The target is a DeoR family transcriptional regulator from Chlorobium limicola.

Target sequence: MAHQPAASGTPERTAREAILAEINTSGSISTKICVQRLGIPSATAKRQIAELVTAGLLEKEGAGRSTIYRFVSPDAN

Starting binder sequence: DEEEEEELERLRRRIKRVRRAIEYLEEEKREAVRRYLAAGSSSSSDTGDLGTADPARLIEIYKKLIRRLKRMLEKLEREIAELEAELREEEE

The two are predicted to dock like this:
């Protein structure tokens, strides 16, 4: 089923778009980058990253404070 | 061989996830296109829903990400076809 997009102009949609733009540029994202560079509140960033992981777009790397999320790659050995 | 059957099932699960990811981005892109058309082709006639400031850039970003996923899907489909052909040749 189609996911339920957020209402027009919502913080969640804006955050998701910024996160995907950053992923397109750098290939990865983290909660820290979302807060510090993109200006996204921590709770919103965590929620949107989790949605993208569930959707199959991101894979978690590292642990704890070193956690990053990388865009899925054809080179996933 | 059980290892080849396990590899086939792993590839099929991965293909399913990649197709789901493509569908997710296609839906997001469709929304961005809809907003672009509402903002760009409509003026003061009947819309008041101006979303993101740069929807054309968002559409291009979504296209690039979808292209990356489709290339991954093509690679996975090729790998499955090769494994299936190899197994079929052994039955002969």
């Amino acid at each position: 089923m189609a996911h339920q997009p957020a209402a027009s102009g919502t913080p969640e949609r804006t955050a998701r778009e910024a996160i995907l733009a950053e992923i397109n540029t750098s290939g990865s994202i983290s909660t820290k980058i979302c807060v510090q560079r993109l200006g996204i509140p921590s709770a919103t960033a965590k929620r949107q990253i989790a949605e993208l992981v569930t959707a199959g777009l991101l894979e978690k790397e590292g642990a704890g404070r070193s956690t990053i999320y990388r865009f899925v790659s054809p080179d996933a050995n | 061989d059980e290892e080849e059957e396990e590899e086939l099932e792993r590839l099929r699960r991965r293909i399913k996830r990649v197709r789901r990811a493509i569908e997710y981005l296609e839906e997001e892109k469709r929304e961005a296109v809809r907003r672009y058309l509402a903002a760009g082709s409509s003026s003061s006639s009947d819309t008041g829903d101006l979303g993101t400031a740069d929807p054309a850039r968002l559409i291009e970003i979504y296209k690039k990400l979808i292209r990356r996923l489709k290339r991954m899907l093509e690679k996975l489909e090729r790998e499955i076809a090769e494994l299936e052909a190899e197994l079929r040749e052994e039955e002969e």

All structures and binding outcomes described here come from computational prediction, not from measurement.

For the binder in complex with the target, the first candidate, R14→Y + E27→D + R35→V, is predicted to reduce affinity and is dropped. On the binder's first helix, Y14 packs on target V72, S73 and P74, whereas R14 only grazed S73 and A76. D27 loses a marginal contact with target H3, and V35 gives up most of the arginine's packing on target S8 and R13. The pose shifts and binder Y24 leaves target L57, but no single edit can be blamed.

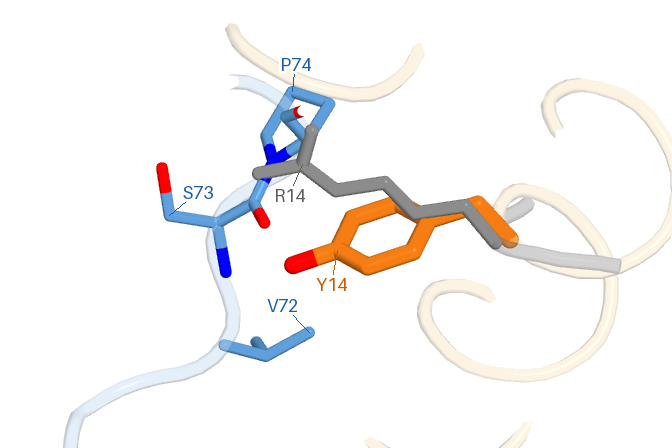
R14→Y beside target V72, S73 and P74, with the old binder laid onto the new pose (old side chain gray, new one orange, target residues blue). Throughout, dashed lines are the polar contacts of just the one model drawn; the text goes by what most predictions agree on, which may be fewer bonds.

L58→M is likely an improvement in predicted binding, and it becomes the working design. Both side chains pack on target E17 from the binder's second helix, so the local contacts do not explain the gain. Farther away, binder R14 gains a salt bridge with target E59, and binder R20 a hydrogen bond to the backbone of target T54.

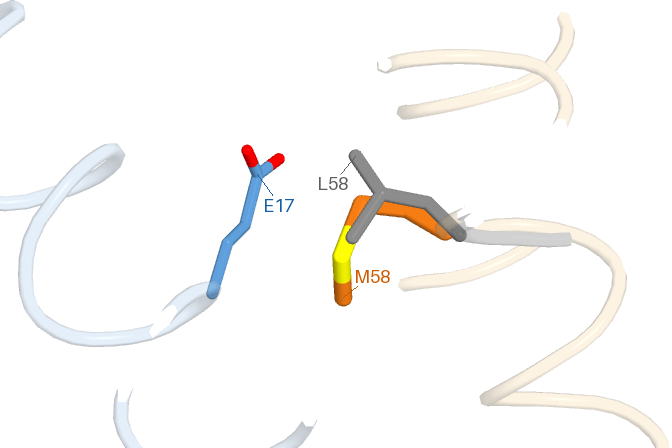
L58→M beside target E17.

With R57→F included, the binder is expected to track the working design closely, and the edit is not kept. The arginine only brushes target A21, while the phenylalanine packs against it. This small hydrophobic contact appears to add little.

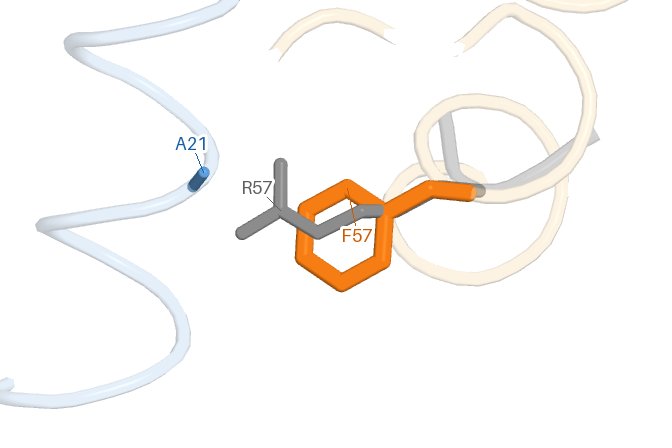
R57→F beside target A21.

Predicted affinity after R20→W + A21→Q + E79→D is greatly reduced, and the candidate is discarded. W20 loses the hydrogen bond to the backbone of target T54. Binder A21 lay against target G56 and L57 and made a backbone-to-backbone hydrogen bond with A55, whereas Q21 bonds to and packs on A55 alone. Position 79 has no steady contact in either form. The pose shifts, and binder R14 and Y24 lose polar contacts. Crowding at 20 or 21 is a plausible cause, though neither edit is isolated.

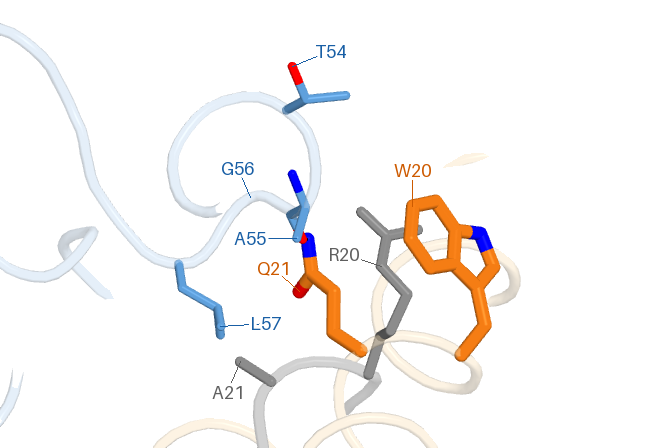
A21→Q and R20→W beside target T54, A55, G56 and L57.

The L25→K + E28→R + R35→I candidate is predicted to lower affinity sharply and is rejected. It yields no reliable pose, so only the old contacts can be read. Binder L25 packed on target L57, E28 paired with target R16, and R35 paired with target E17 while lying against R13. Putting a charge on a hydrophobic contact, or an arginine opposite another arginine, could each be costly.

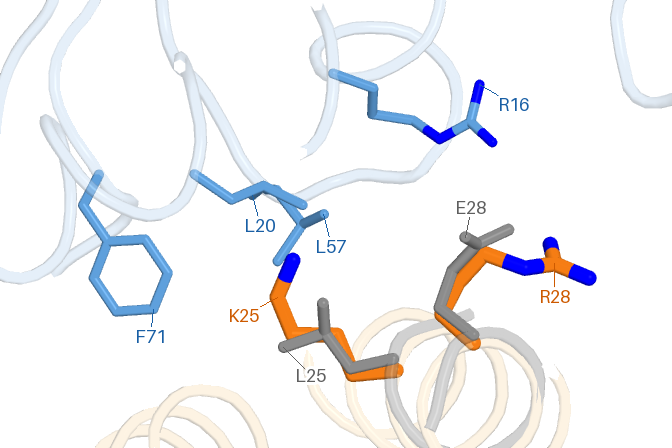
L25→K and E28→R near target R16, L20, L57 and F71, with the variant laid onto the earlier design's pose.

A21→G is likely a wash for predicted binding, so alanine stays. Glycine loses the packing on target G56 and L57 but keeps the backbone hydrogen bond with A55. The alanine's methyl group thus seems dispensable, and the close backbone approach may matter more.

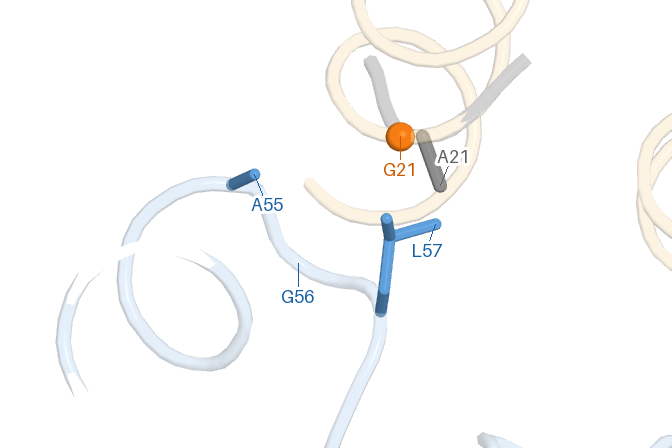
A21→G beside target A55, G56 and L57.

Carrying R17→Q + L65→F + R68→K, the binder is expected to perform much like the working design, which is retained. Q17 loses the arginine's contacts with target G56, L58 and E59. F65 keeps the leucine's packing on target L20, N24 and F71 and adds I23. K68 still rests on target F71 but no longer bonds to the N24 backbone. These changes may offset one another, or each may be minor.

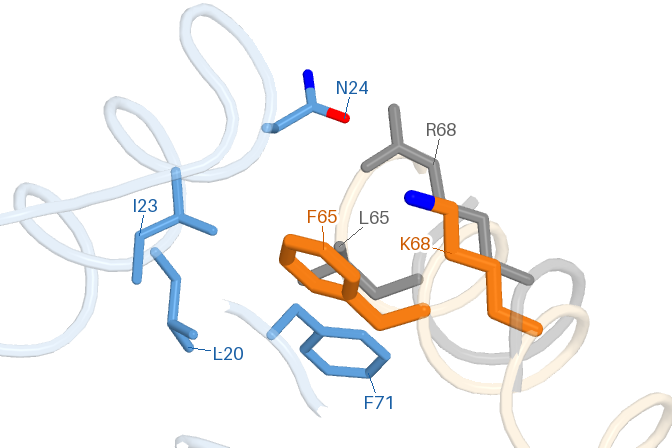
L65→F and R68→K beside target L20, I23, N24 and F71.

Computed affinity after I61→V is essentially unchanged, and the edit is not adopted. Valine packs on target A21 and N24 as isoleucine does, which suggests that a smaller β-branched side chain is enough here.

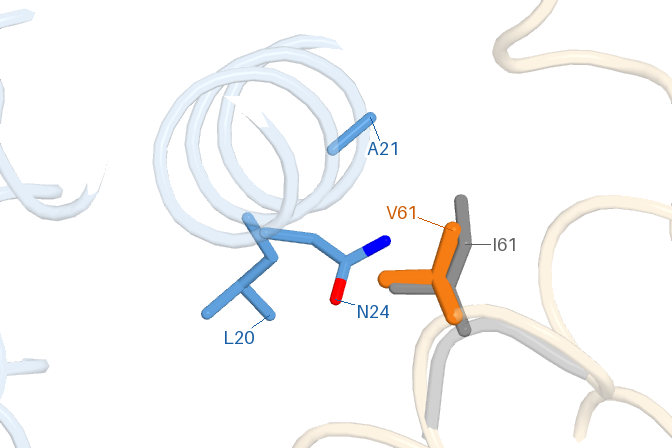
I61→V beside target L20, A21 and N24.

In complex with the target, the R17→Y + L25→F + I61→L candidate is modelled as far weaker and is set aside. No dependable pose emerges. The replaced residues had contacted target G56, L58 and E59 (binder R17), L57 (binder L25), and A21 and N24 (binder I61). The new rings or the differently branched leucine may fit poorly. Both candidates that alter L25 lose their pose, which points to that position without proving it responsible.

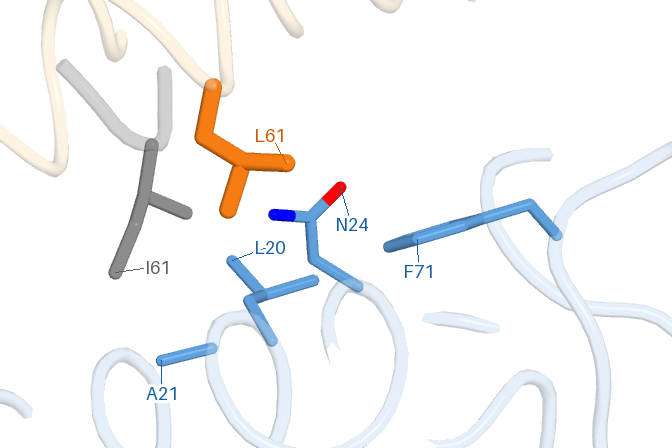
I61→L near target L20, A21, N24 and F71.

L76→A is likely neutral for predicted affinity, and leucine remains. Alanine no longer reaches target P74, and the salt bridge between binder R14 and target E59 also disappears. Neither contact appears essential.

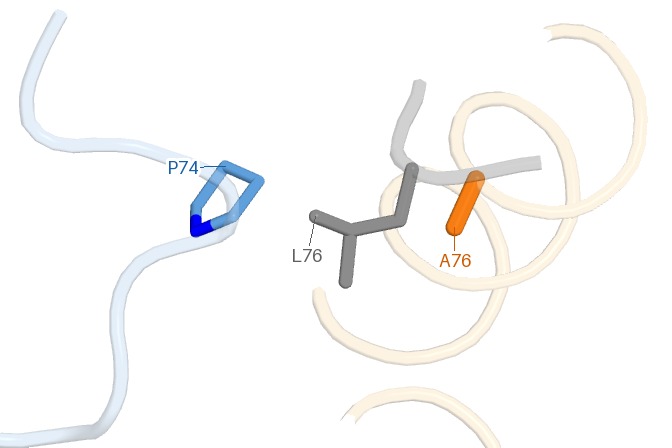
L76→A beside target P74.

With R10→N + R17→L + A21→Y, the binder is expected to fall far short of the working design, so the edits are dropped. N10 grazes target N77, where R10 had no steady partner, and L17 loses the polar contacts with target L58 and E59. Y21 packs on target L57 but forfeits the G56 contact and the backbone bond with A55. Binder R14 and R20 lose polar contacts too. As with glutamine, a larger residue at 21 may hold the helix away from the target.

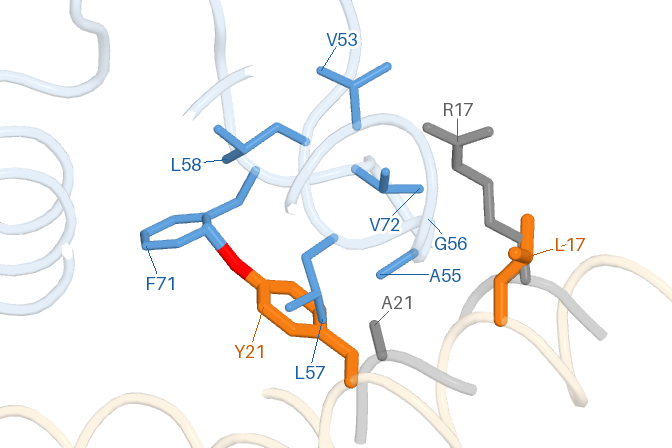
A21→Y and R17→L near target V53, A55, G56, L57, L58, F71 and V72.

Predicted affinity after E28→W is about the same, and the edit is not carried forward. Tryptophan trades the salt bridge with target R16 for packing on R16, L20, L52 and L57. Binder E31 takes over the salt bridge, while binder Y24 loses its contacts with target E51. The added hydrophobic packing may simply balance the polar losses.

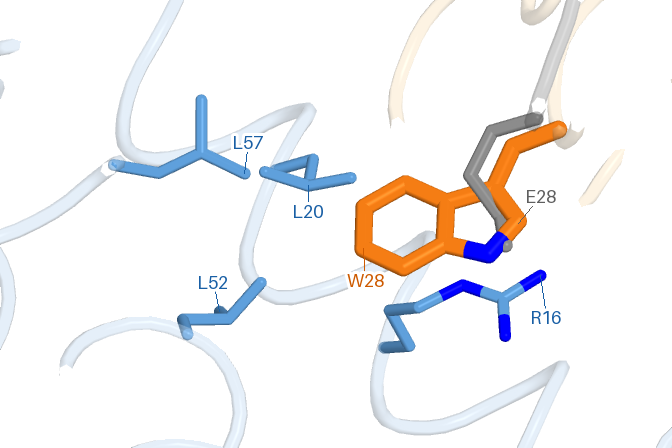
E28→W beside target R16, L20, L52 and L57.

For the bound complex, L65→F alone is predicted to be affinity-neutral and is not kept. The ring again adds target I23 to the contacts with L20, N24 and F71. This largely hydrophobic patch seems to accept either side chain without rewarding the larger one.

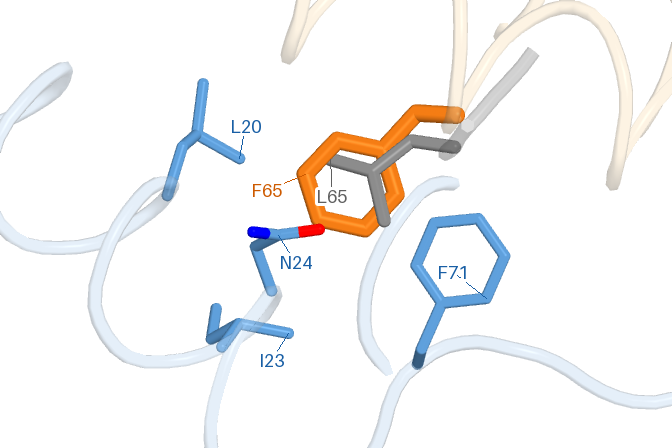
L65→F beside target L20, I23, N24 and F71.

R17→L by itself likely makes no difference to predicted binding, so arginine stays. Leucine only skims target A55 and G56, losing the L58 backbone bond and the E59 salt bridge. Since that is tolerated, the large drop with R10→N + R17→L + A21→Y probably owes more to the other edits, most plausibly the tyrosine.

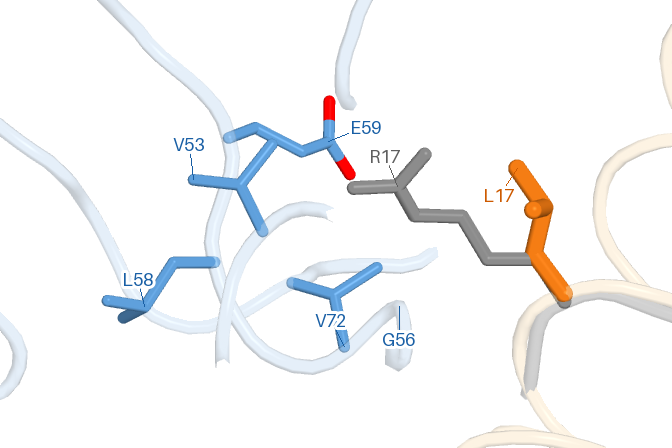
R17→L near target V53, G56, L58, E59 and V72.

With M58→N + K75→E + E79→M included, the binder is expected to outbind the working design, and this candidate replaces it. N58 keeps the packing on target E17 and adds a hydrogen bond, as suits an amide facing a carboxylate. E75 has only a faint contact with target P74, where lysine packed, and M79 makes no steady contact. Elsewhere, binder R10 gains hydrogen bonds to the backbone of target P74 and A76, and binder R14 gains one to A76. The credit cannot be divided among the edits.

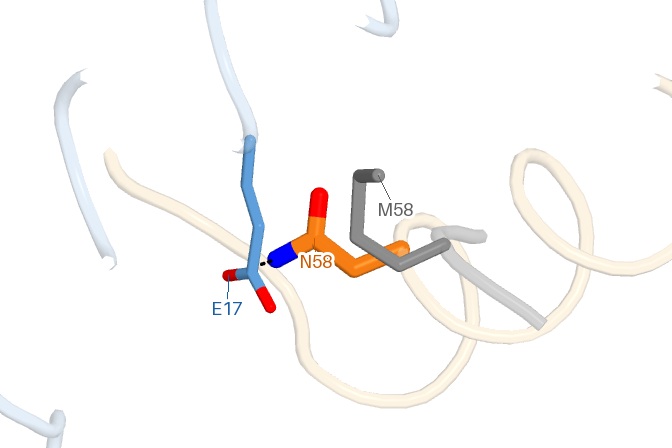
M58→N beside target E17.

Modelled affinity after R17→Q + L37→R + R57→F is about level with the new working design, which stands. Q17 exchanges the arginine's bonds to the backbone of target V53 and L58 for bonds to the G56 backbone and to E59. Position 37 has no steady contact before or after, and F57 gains packing on target A21. Position 17 again appears accommodating.

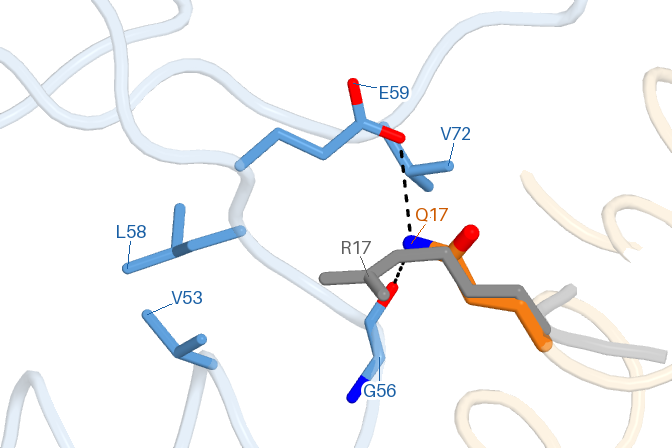
R17→Q near target V53, G56, L58, E59 and V72.

For the binder in complex, R57→F alone on this working design is predicted to leave affinity much as it is, and it is not adopted. Phenylalanine packs on target A21, where arginine has no steady contact, once more without evident benefit.

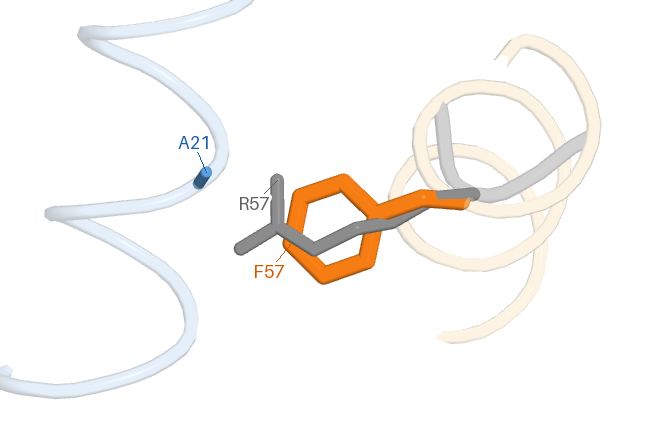
R57→F beside target A21.

The best design overall carries L58→N + K75→E + E79→M relative to the start. It is predicted to bind better than the starting binder, with a confidently modelled interface.

Final binder sequence: DEEEEEELERLRRRIKRVRRAIEYLEEEKREAVRRYLAAGSSSSSDTGDLGTADPARNIEIYKKLIRRLKRMLEELERMIAELEAELREEEE

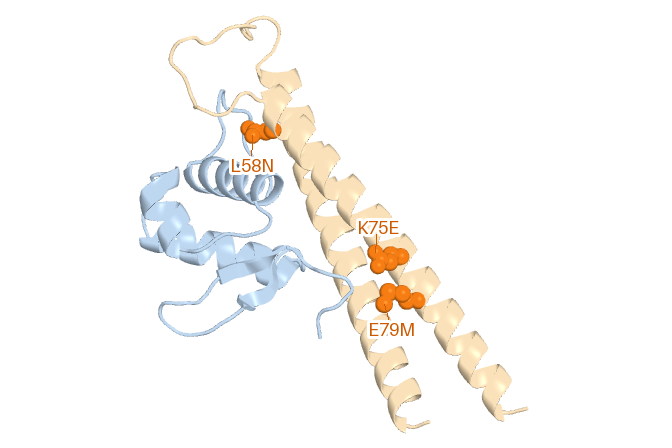
The final complex, with the target in pale blue, the binder in pale orange and the side chains that differ from the start as orange spheres.

The predictions favor a first helix that lies close against target A55, G56 and L57. That appears to call for alanine or glycine at binder position 21, with L25 packing on target L57 and Y24 both packing there and hydrogen-bonding to target R16 and E51. In the best model, binder arginines at 10, 14, 17 and 20 bond to target backbone groups, although position 17 tolerates substitution. Binder E28 pairs with target R13 and R16, and tryptophan is a neutral alternative.

On the second helix, the favored design has hydrophobic residues at 61, 65, 69 and 72, covering target L20, A21, N24, F71 and V72 through P74. Binder N58 and Y62 donate hydrogen bonds to target E17. Extra hydrophobic packing from position 57 or 65 brings no predicted gain. The predictions argue against bulky residues at 21 and, more tentatively, against tryptophan at 20, lysine or phenylalanine at 25, arginine at 28 and β-branched residues at 35, all of which were tested only alongside other edits.